Reading a minibinder's interface with RaiA

The surface our binder covers is a face of β-sheet on RaiA, a bacterial ribosome-associated translation inhibitor. Leucines and histidines lie across its strands, mixed with polar and charged side chains.

The target sequence: MTMEANVLIHWKGLRNDEDVQIHLSDRCREIAEEFPETQLYELSIEASHRKIQCHGHVNGKQTRVAAHAQDLPTARQAADLVLDKLHRELRREHDKRIFSRRRRAQRDPSKRILQ

The starting binder, a helical protein of 94 residues: SLERRKSFLRKRVRAYLKVAANGGANFEGWRESLSYSFSSQPFKSEEAYREFVSRFIEAAKRAAESEISSEAEFQRVFEETFEELWSLFRRLTA

Backbone model:
């Protein structure tokens, strides 16, 4: 069974913009290709006092990151900022796994000099 | 509308159960995710909201424990779970 990341975009208090929805879905799937352990991308975009906020969550195998942005003028700007933050958090988790493997290799006496 | 609320719930139940069935669940973190997802829903009280979320997470845990191995098996579990959660959701919201 082929697993593809699910993308859910929820619009609260503003009209669904189809072009923005397609753009955000494409971005989510591009990030998911880089991080195949991710299984669900959810964005909640809400209008408040003529400003936009967005909350985003990524869930998957041993992976959960969340981000938010507020006081942005458009849905695209708010959601893109959230996706940028989610992407950075996913990269940070990836780097931590790589760093942990390097620390284990560095504790091996034969590898200590290579630092 | 009732159909919009049903569709909203169906999409989320399907997505979260799929994650759970594939071993990707972080149930503690899901309380935060669900709070944002359901923040606009007219729950009758804070207790009603908490009851719904607890039952949602409980259903996802059952899906994770059942070791679902096929799409047909998943669809069956999903339909049964969705009917339960939809009935509950209607009772707990205005």
């Amino acid at each position: 069974m082929t697993m593809e990341a699910n993308v859910l975009i929820h619009w609260k208090g503003l009209r669904n913009d189809e072009d923005v929805q397609i753009h955000l879905s494409d971005r989510c799937r591009e990030i998911a290709e880089e991080f195949p352990e991710t299984q669900l991308y959810e964005l909640s975009i809400e209008a408040s006092h003529r400003k936009i906020q967005c909350h985003g969550h990524v869930n998957g195998k041993q992976t959960r990151v969340a981000a938010h942005a507020q006081d942005l003028p458009t849905a695209r700007q708010a959601a893109d900022l959230v996706l940028d933050k989610l992407h950075r958090e996913l990269r940070r988790e990836h780097d931590k796994r790589i760093f942990s493997r390097r620390r284990r290799a560095q504790r091996d006496p034969s590898k200590r000099i290579l630092q | 509308s009732l159909e919009r609320r049903k569709s909203f719930l169906r999409k989320r139940v399907r997505a979260y159960l799929k994650v759970a069935a594939n071993g990707g669940a972080n149930f503690e973190g899901w309380r935060e995710s669900l709070s944002y997802s359901f923040s606009s829903q007219p729950f009758k009280s804070e207790e009603a909201y908490r009851e719904f979320v607890s039952r949602f997470i409980e259903a996802a845990k059952r899906a994770a424990e059942s070791e679902i191995s096929s799409e047909a098996e998943f669809q069956r579990v999903f339909e049964e779970t969705f009917e339960e959660l939809w009935s509950l959701f209607r009772r707990l919201t205005a």

The binder's first helix lies over target Leu8, Leu40 and Glu42, while its second helix and the adjoining loops reach Lys12, His55, His57 and Arg64. All structures and binding effects here come from computation, and none from measurement. Mutations always refer to the binder, and each mutant is compared with the template, the best design so far.

Would S40D+S87A bind better or worse than the starting design? Prediction: far better. Binder Ser40, in a loop, only rests against target Lys12. Asp40 keeps that contact and adds packing and a hydrogen bond to target His10, and its negative charge may suit the nearby lysine. Position 87, in the fourth helix, makes no steady contact either way, so Asp40 is the likelier cause, though it is not tested alone. Both mutations enter the template.

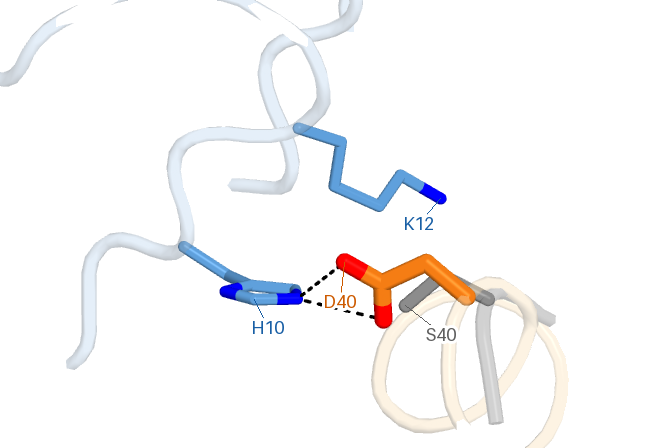
S40D beside target His10 and Lys12, with the old side chain gray, the new one orange and target residues blue. Dashes in these pictures mark polar contacts in a single prediction; the text goes by what most predictions agree on, which may be fewer bonds.

Would S33A bind more weakly than the template, or more strongly? Prediction: probably neither. In the second helix, alanine packs against target His57 as serine does, so the hydroxyl seems dispensable. Hydrogen bonds from binder Asn22 to target Gln39 and binder Trp30 to target Asn59 disappear at little apparent cost. The template stays.

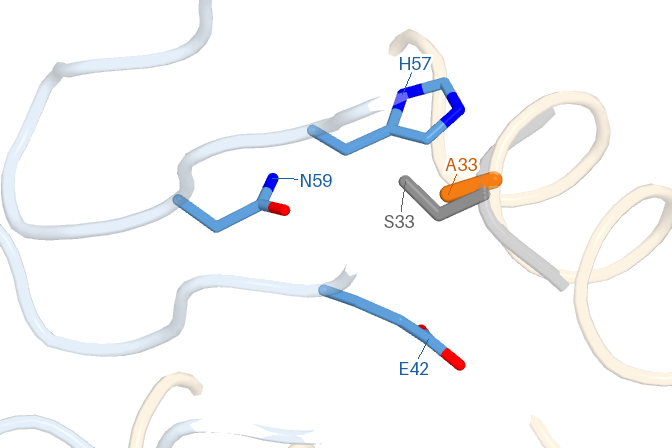
S33A with target Glu42, His57 and Asn59.

What does F8E+R12H+W30M+S33A do to the interaction? Prediction: it tightens it. In the first helix, Glu8 gives up phenylalanine's packing on target His10, and His12 stays on target Leu8 while trading arginine's salt bridge to Glu42 for a hydrogen bond. Met30 loses tryptophan's bond to target Asn59. Meanwhile binder Tyr16 gains packing on target Leu8 and Glu42, and binder Gly24 bonds backbone to backbone with target Lys61. Smaller side chains may let the binder settle differently, but no single mutation can take the credit. All four are carried forward.

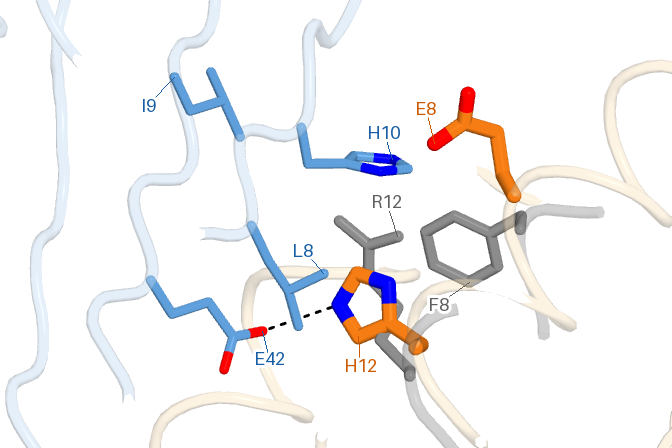
R12H and F8E with target Leu8, Ile9, His10 and Glu42.

Does Y16V+N26D help, hurt or make no difference? Prediction: it hurts badly. Binder Tyr16 spans target Leu8, Leu40 and Glu42 and hydrogen-bonds to the glutamate, whereas the short valine only grazes Leu40. Loop residue Asp26 gains a salt bridge to target Arg64, but binder Glu32 loses its own. Removing the ring is a plausible main cause, and the mutant is dropped.

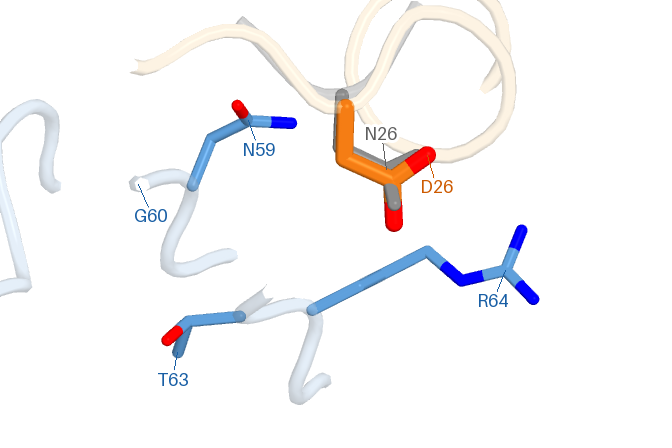
N26D with target Asn59, Gly60, Thr63 and Arg64.

Is K11Q a better or worse binder than the template? Prediction: about the same. Lysine and glutamine at this first-helix position both merely brush target Leu8, so the charge seems to matter little. Lys11 remains.

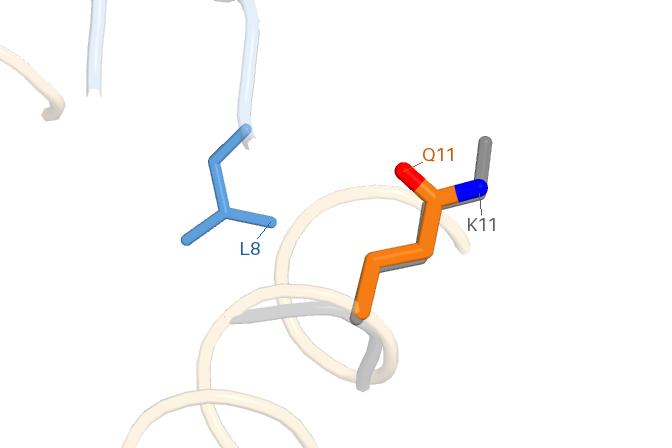
K11Q beside target Leu8.

Is R4Q+A15F+E32D+S39Y weaker or stronger? Prediction: much weaker, most likely. The mutant cannot be placed on the target with confidence, so we have only the old contacts to reason from. Binder Arg4 is peripheral, but Ala15 sits against target Asn6 and Leu8, Glu32 pairs with target Arg64, and Ser39 hydrogen-bonds to target Lys12. Bulky rings or a shortened acid could disturb these contacts. None is kept.

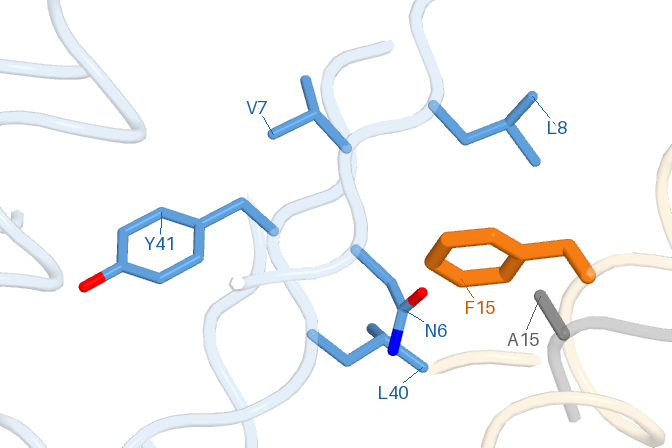
A15F with target Asn6, Val7, Leu8, Leu40 and Tyr41.

How does A15N+M30Y+E32D+D40W change the interaction? Prediction: it loosens it greatly, and again no reliable arrangement emerges. Asn15 puts a polar group where alanine meets target Leu8, Tyr30 adds bulk, and Trp40 removes the acid beside target Lys12. E32D is shared with the previous mutant, which makes it a suspect without isolating it. The template stands.

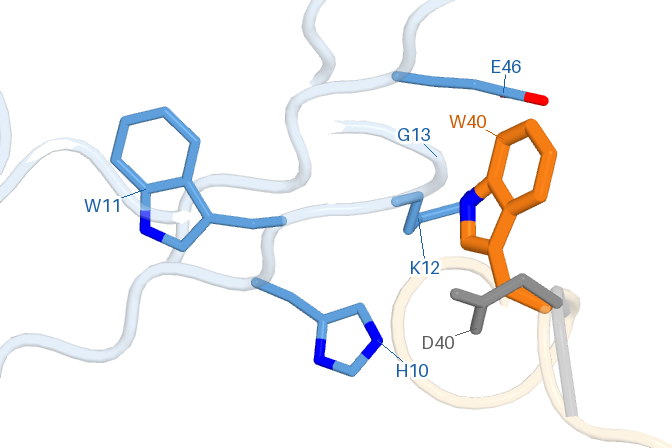
D40W, laid onto the earlier design's pose, with target His10, Trp11, Lys12, Gly13 and Glu46.

Is H12S helpful, harmful or neutral? Prediction: helpful. Binder His12 packs on target Leu8 and hydrogen-bonds to Glu42, while serine scarcely reaches Leu8 and His10. Binder Ser37 now bonds to target His10 through its side chain instead of its backbone. Relief of crowding is conceivable, but the contacts do not clearly explain the gain. Ser12 joins the template.

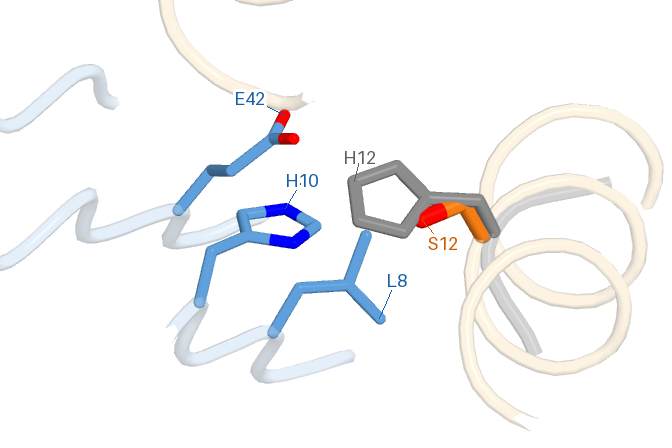
H12S with target Leu8, His10 and Glu42.

Does A15V+D40E bind better or worse? Prediction: neither. Val15 keeps alanine's contacts with target Asn6 and Leu8 and also reaches Leu40, while Glu40 lies against target Lys12 as aspartate does. A slightly larger nonpolar group and a longer acid appear to fit without adding anything, so the template is unchanged.

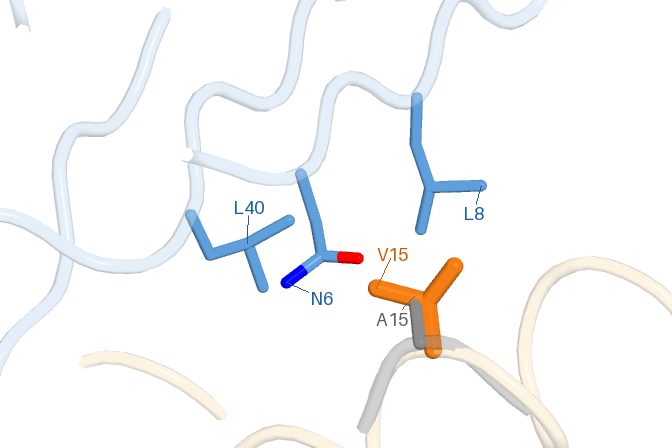
A15V with target Asn6, Leu8 and Leu40.

Would K11V bind more weakly or more strongly? Prediction: roughly equally. Valine, though nonpolar, gets no more purchase on target Leu8 than lysine does, suggesting that this position lies at the rim of the interface. We keep lysine.

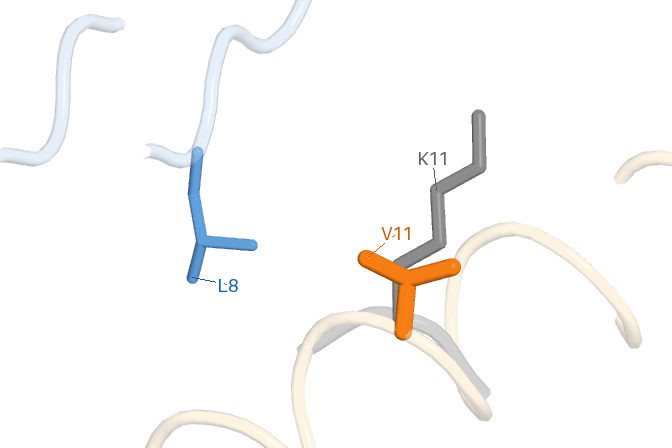
K11V beside target Leu8.

What does K11E+S12R+M30F+S37A do to the interaction? Prediction: nothing notable. Arg12 packs on target Leu8 and His10, hydrogen-bonds to His10 and restores the salt bridge to Glu42. Ala37, lacking a hydroxyl, loses serine's bonds to those same polar residues. Phe30 packs on target Asn59, and Glu11 stays marginal. Gains and losses may cancel, and nothing is adopted.

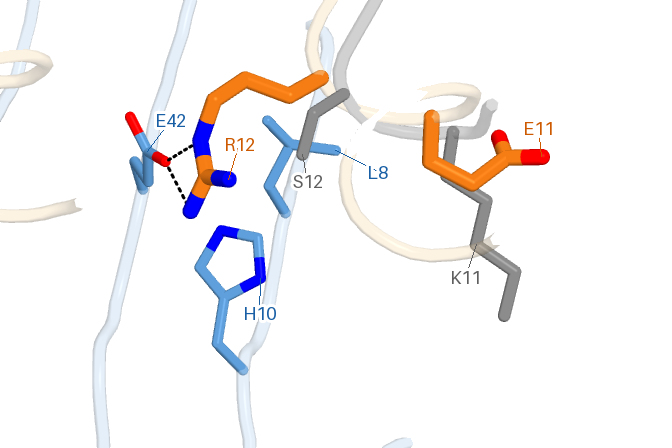
S12R and K11E with target Leu8, His10 and Glu42.

How should we rate R4Q+N26Q+E28N+D40N? Prediction: it hurts severely. The longer Gln26 bonds to the backbone of target Gly60, replacing asparagine's backbone bond to Asn59, and the binder's Gly24 and Glu32 lose their links to target Lys61 and Arg64. Position 4 makes no steady contact. Asn28 and Asn40 remove negative charges near target Arg64 and Lys12, so a shifted loop and weaker attraction may both contribute. The mutant is set aside.

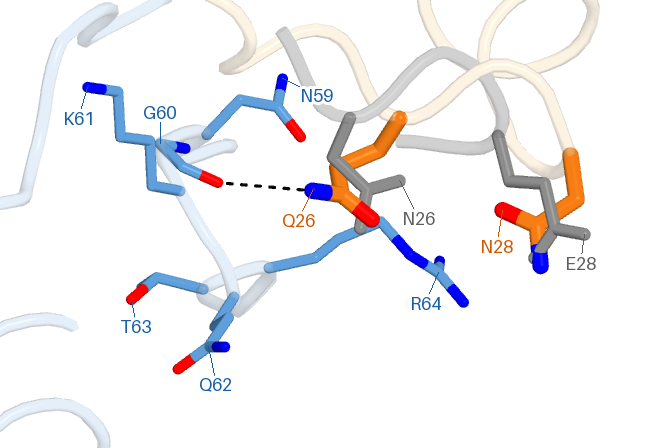
N26Q and E28N with target Asn59, Gly60, Lys61, Gln62, Thr63 and Arg64.

Would A15Q+G24F bind better or worse than the template? Prediction: worse. Gln15 still packs on target Asn6 and Leu8, and Phe24 keeps the backbone bond to target Lys61 while adding packing there and on Gln39. The contacts do not account for the decline, though the loop may need glycine's flexibility, or the leucine may disfavor a polar neighbor. Neither mutation is kept.

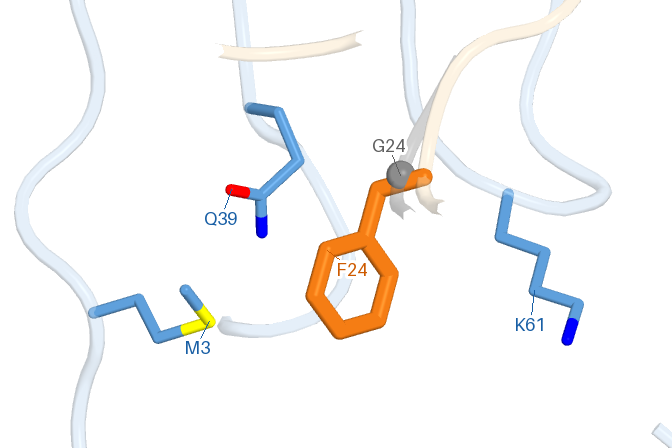
G24F with target Met3, Gln39 and Lys61.

Is Y16H+Y36R weaker or stronger? Prediction: weaker, most likely. His16 preserves the hydrogen bond to target Glu42 and the contact with Leu40 but no longer covers Leu8. In the second helix, Arg36 gains a hydrogen bond to target His55 but gives up tyrosine's packing on His57. Polar bonds seem a poor substitute for broad ring contact, and both tyrosines stay.

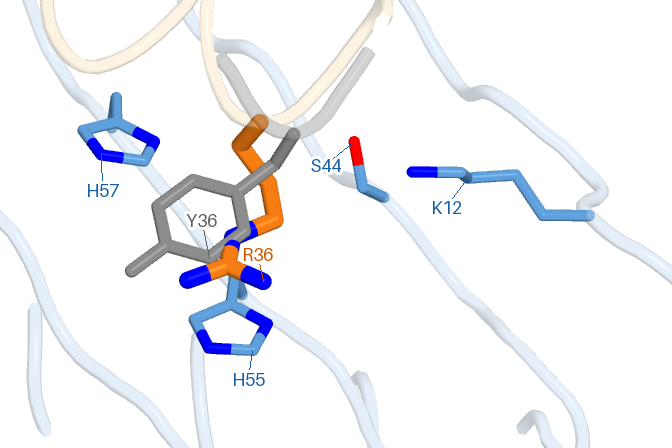
Y36R with target Lys12, Ser44, His55 and His57.

What happens to the interaction with Y16K+E32L? Prediction: it loosens sharply. Lys16 forms a salt bridge to target Glu42 but leaves both target leucines without the ring. Leu32 cannot pair with target Arg64 and hardly meets His57. Binder Ser37 also loses its hydrogen bonds. The new charge pair apparently cannot repay all this, and the template holds.

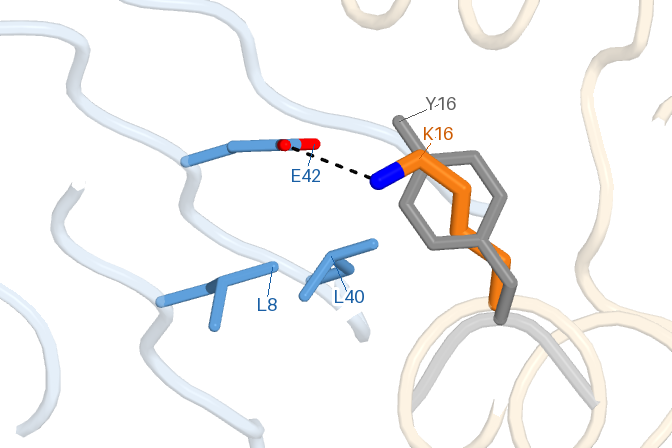
Y16K with target Leu8, Leu40 and Glu42.

Does S37N+F38Q help or hurt? Prediction: it is neutral. Asn37 trades serine's hydrogen bonds to target His10 and Glu42 for bonds to Ser44 and Lys12, and binder Tyr36 shifts from target His57 toward Ser44 and Glu46. Position 38 loses only a faint contact with target His10. This polar patch seems to accept alternative pairings, but the mutant is not adopted.

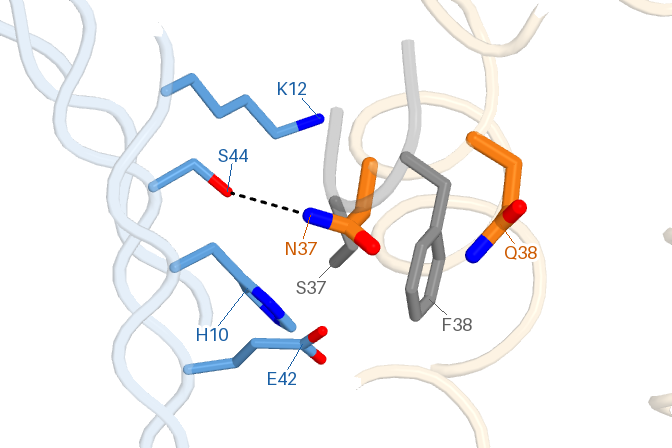
S37N and F38Q with target His10, Lys12, Glu42 and Ser44.

Does G29T+M30Y bind better or worse? Prediction: far worse. Thr29 packs on target His57 and Asn59, which glycine only skims, and Tyr30 also packs on Asn59. Yet binder Glu32 loses its salt bridge to target Arg64, and binder Gly24 switches its backbone bond from target Lys61 to Gly60. The added bulk may displace the second helix and its loop. Both mutations are dropped.

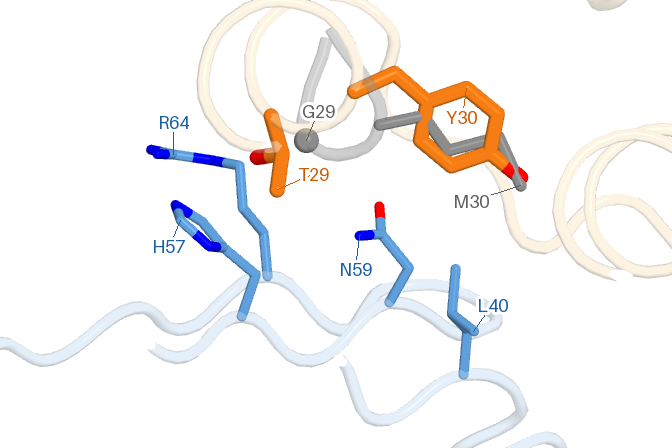
G29T and M30Y with target Leu40, His57, Asn59 and Arg64.

The best design overall therefore carries F8E+R12S+W30M+S33A+S40D+S87A. It is predicted to bind far better than the start, with a confidently modelled interface.

Its sequence: SLERRKSELRKSVRAYLKVAANGGANFEGMREALSYSFSDQPFKSEEAYREFVSRFIEAAKRAAESEISSEAEFQRVFEETFEELWALFRRLTA

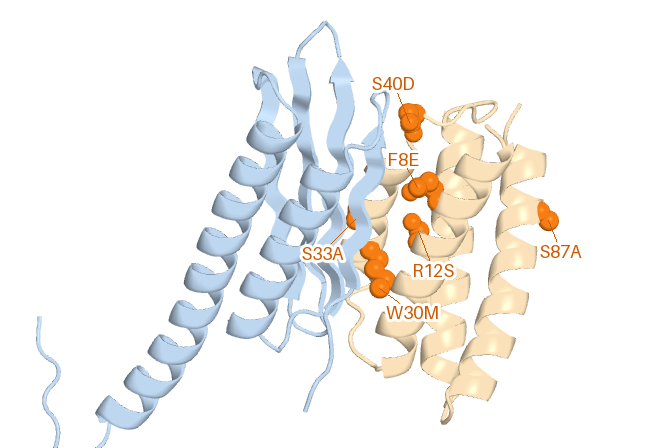
The final complex, target pale blue and binder pale orange, with side chains that differ from the start as orange spheres.

What, then, does this target want? The predictions favor tyrosine at binder position 16, covering target Leu8 and Leu40 while bonding to Glu42, and another at 36, against target His55 and His57. They favor glutamate at 32 for target Arg64, an acid at 40 beside target Lys12, and a Gly24 and Asn26 loop whose backbone meets target Lys61 and Asn59. Most of this evidence comes from combined mutations, so individual roles remain inferences.

Around these positions, the predictions favor small side chains: serine over histidine at 12, alanine or valine at 15, glycine at 29, and alanine or serine at 33. Serines at 37 and 39 supply hydrogen bonds, though 37 can vary, and position 11 is permissive. They argue against trading the tyrosines for smaller or charged residues, disturbing the Glu32 salt bridge, or adding bulk around the loop and the start of the second helix merely to gain contacts.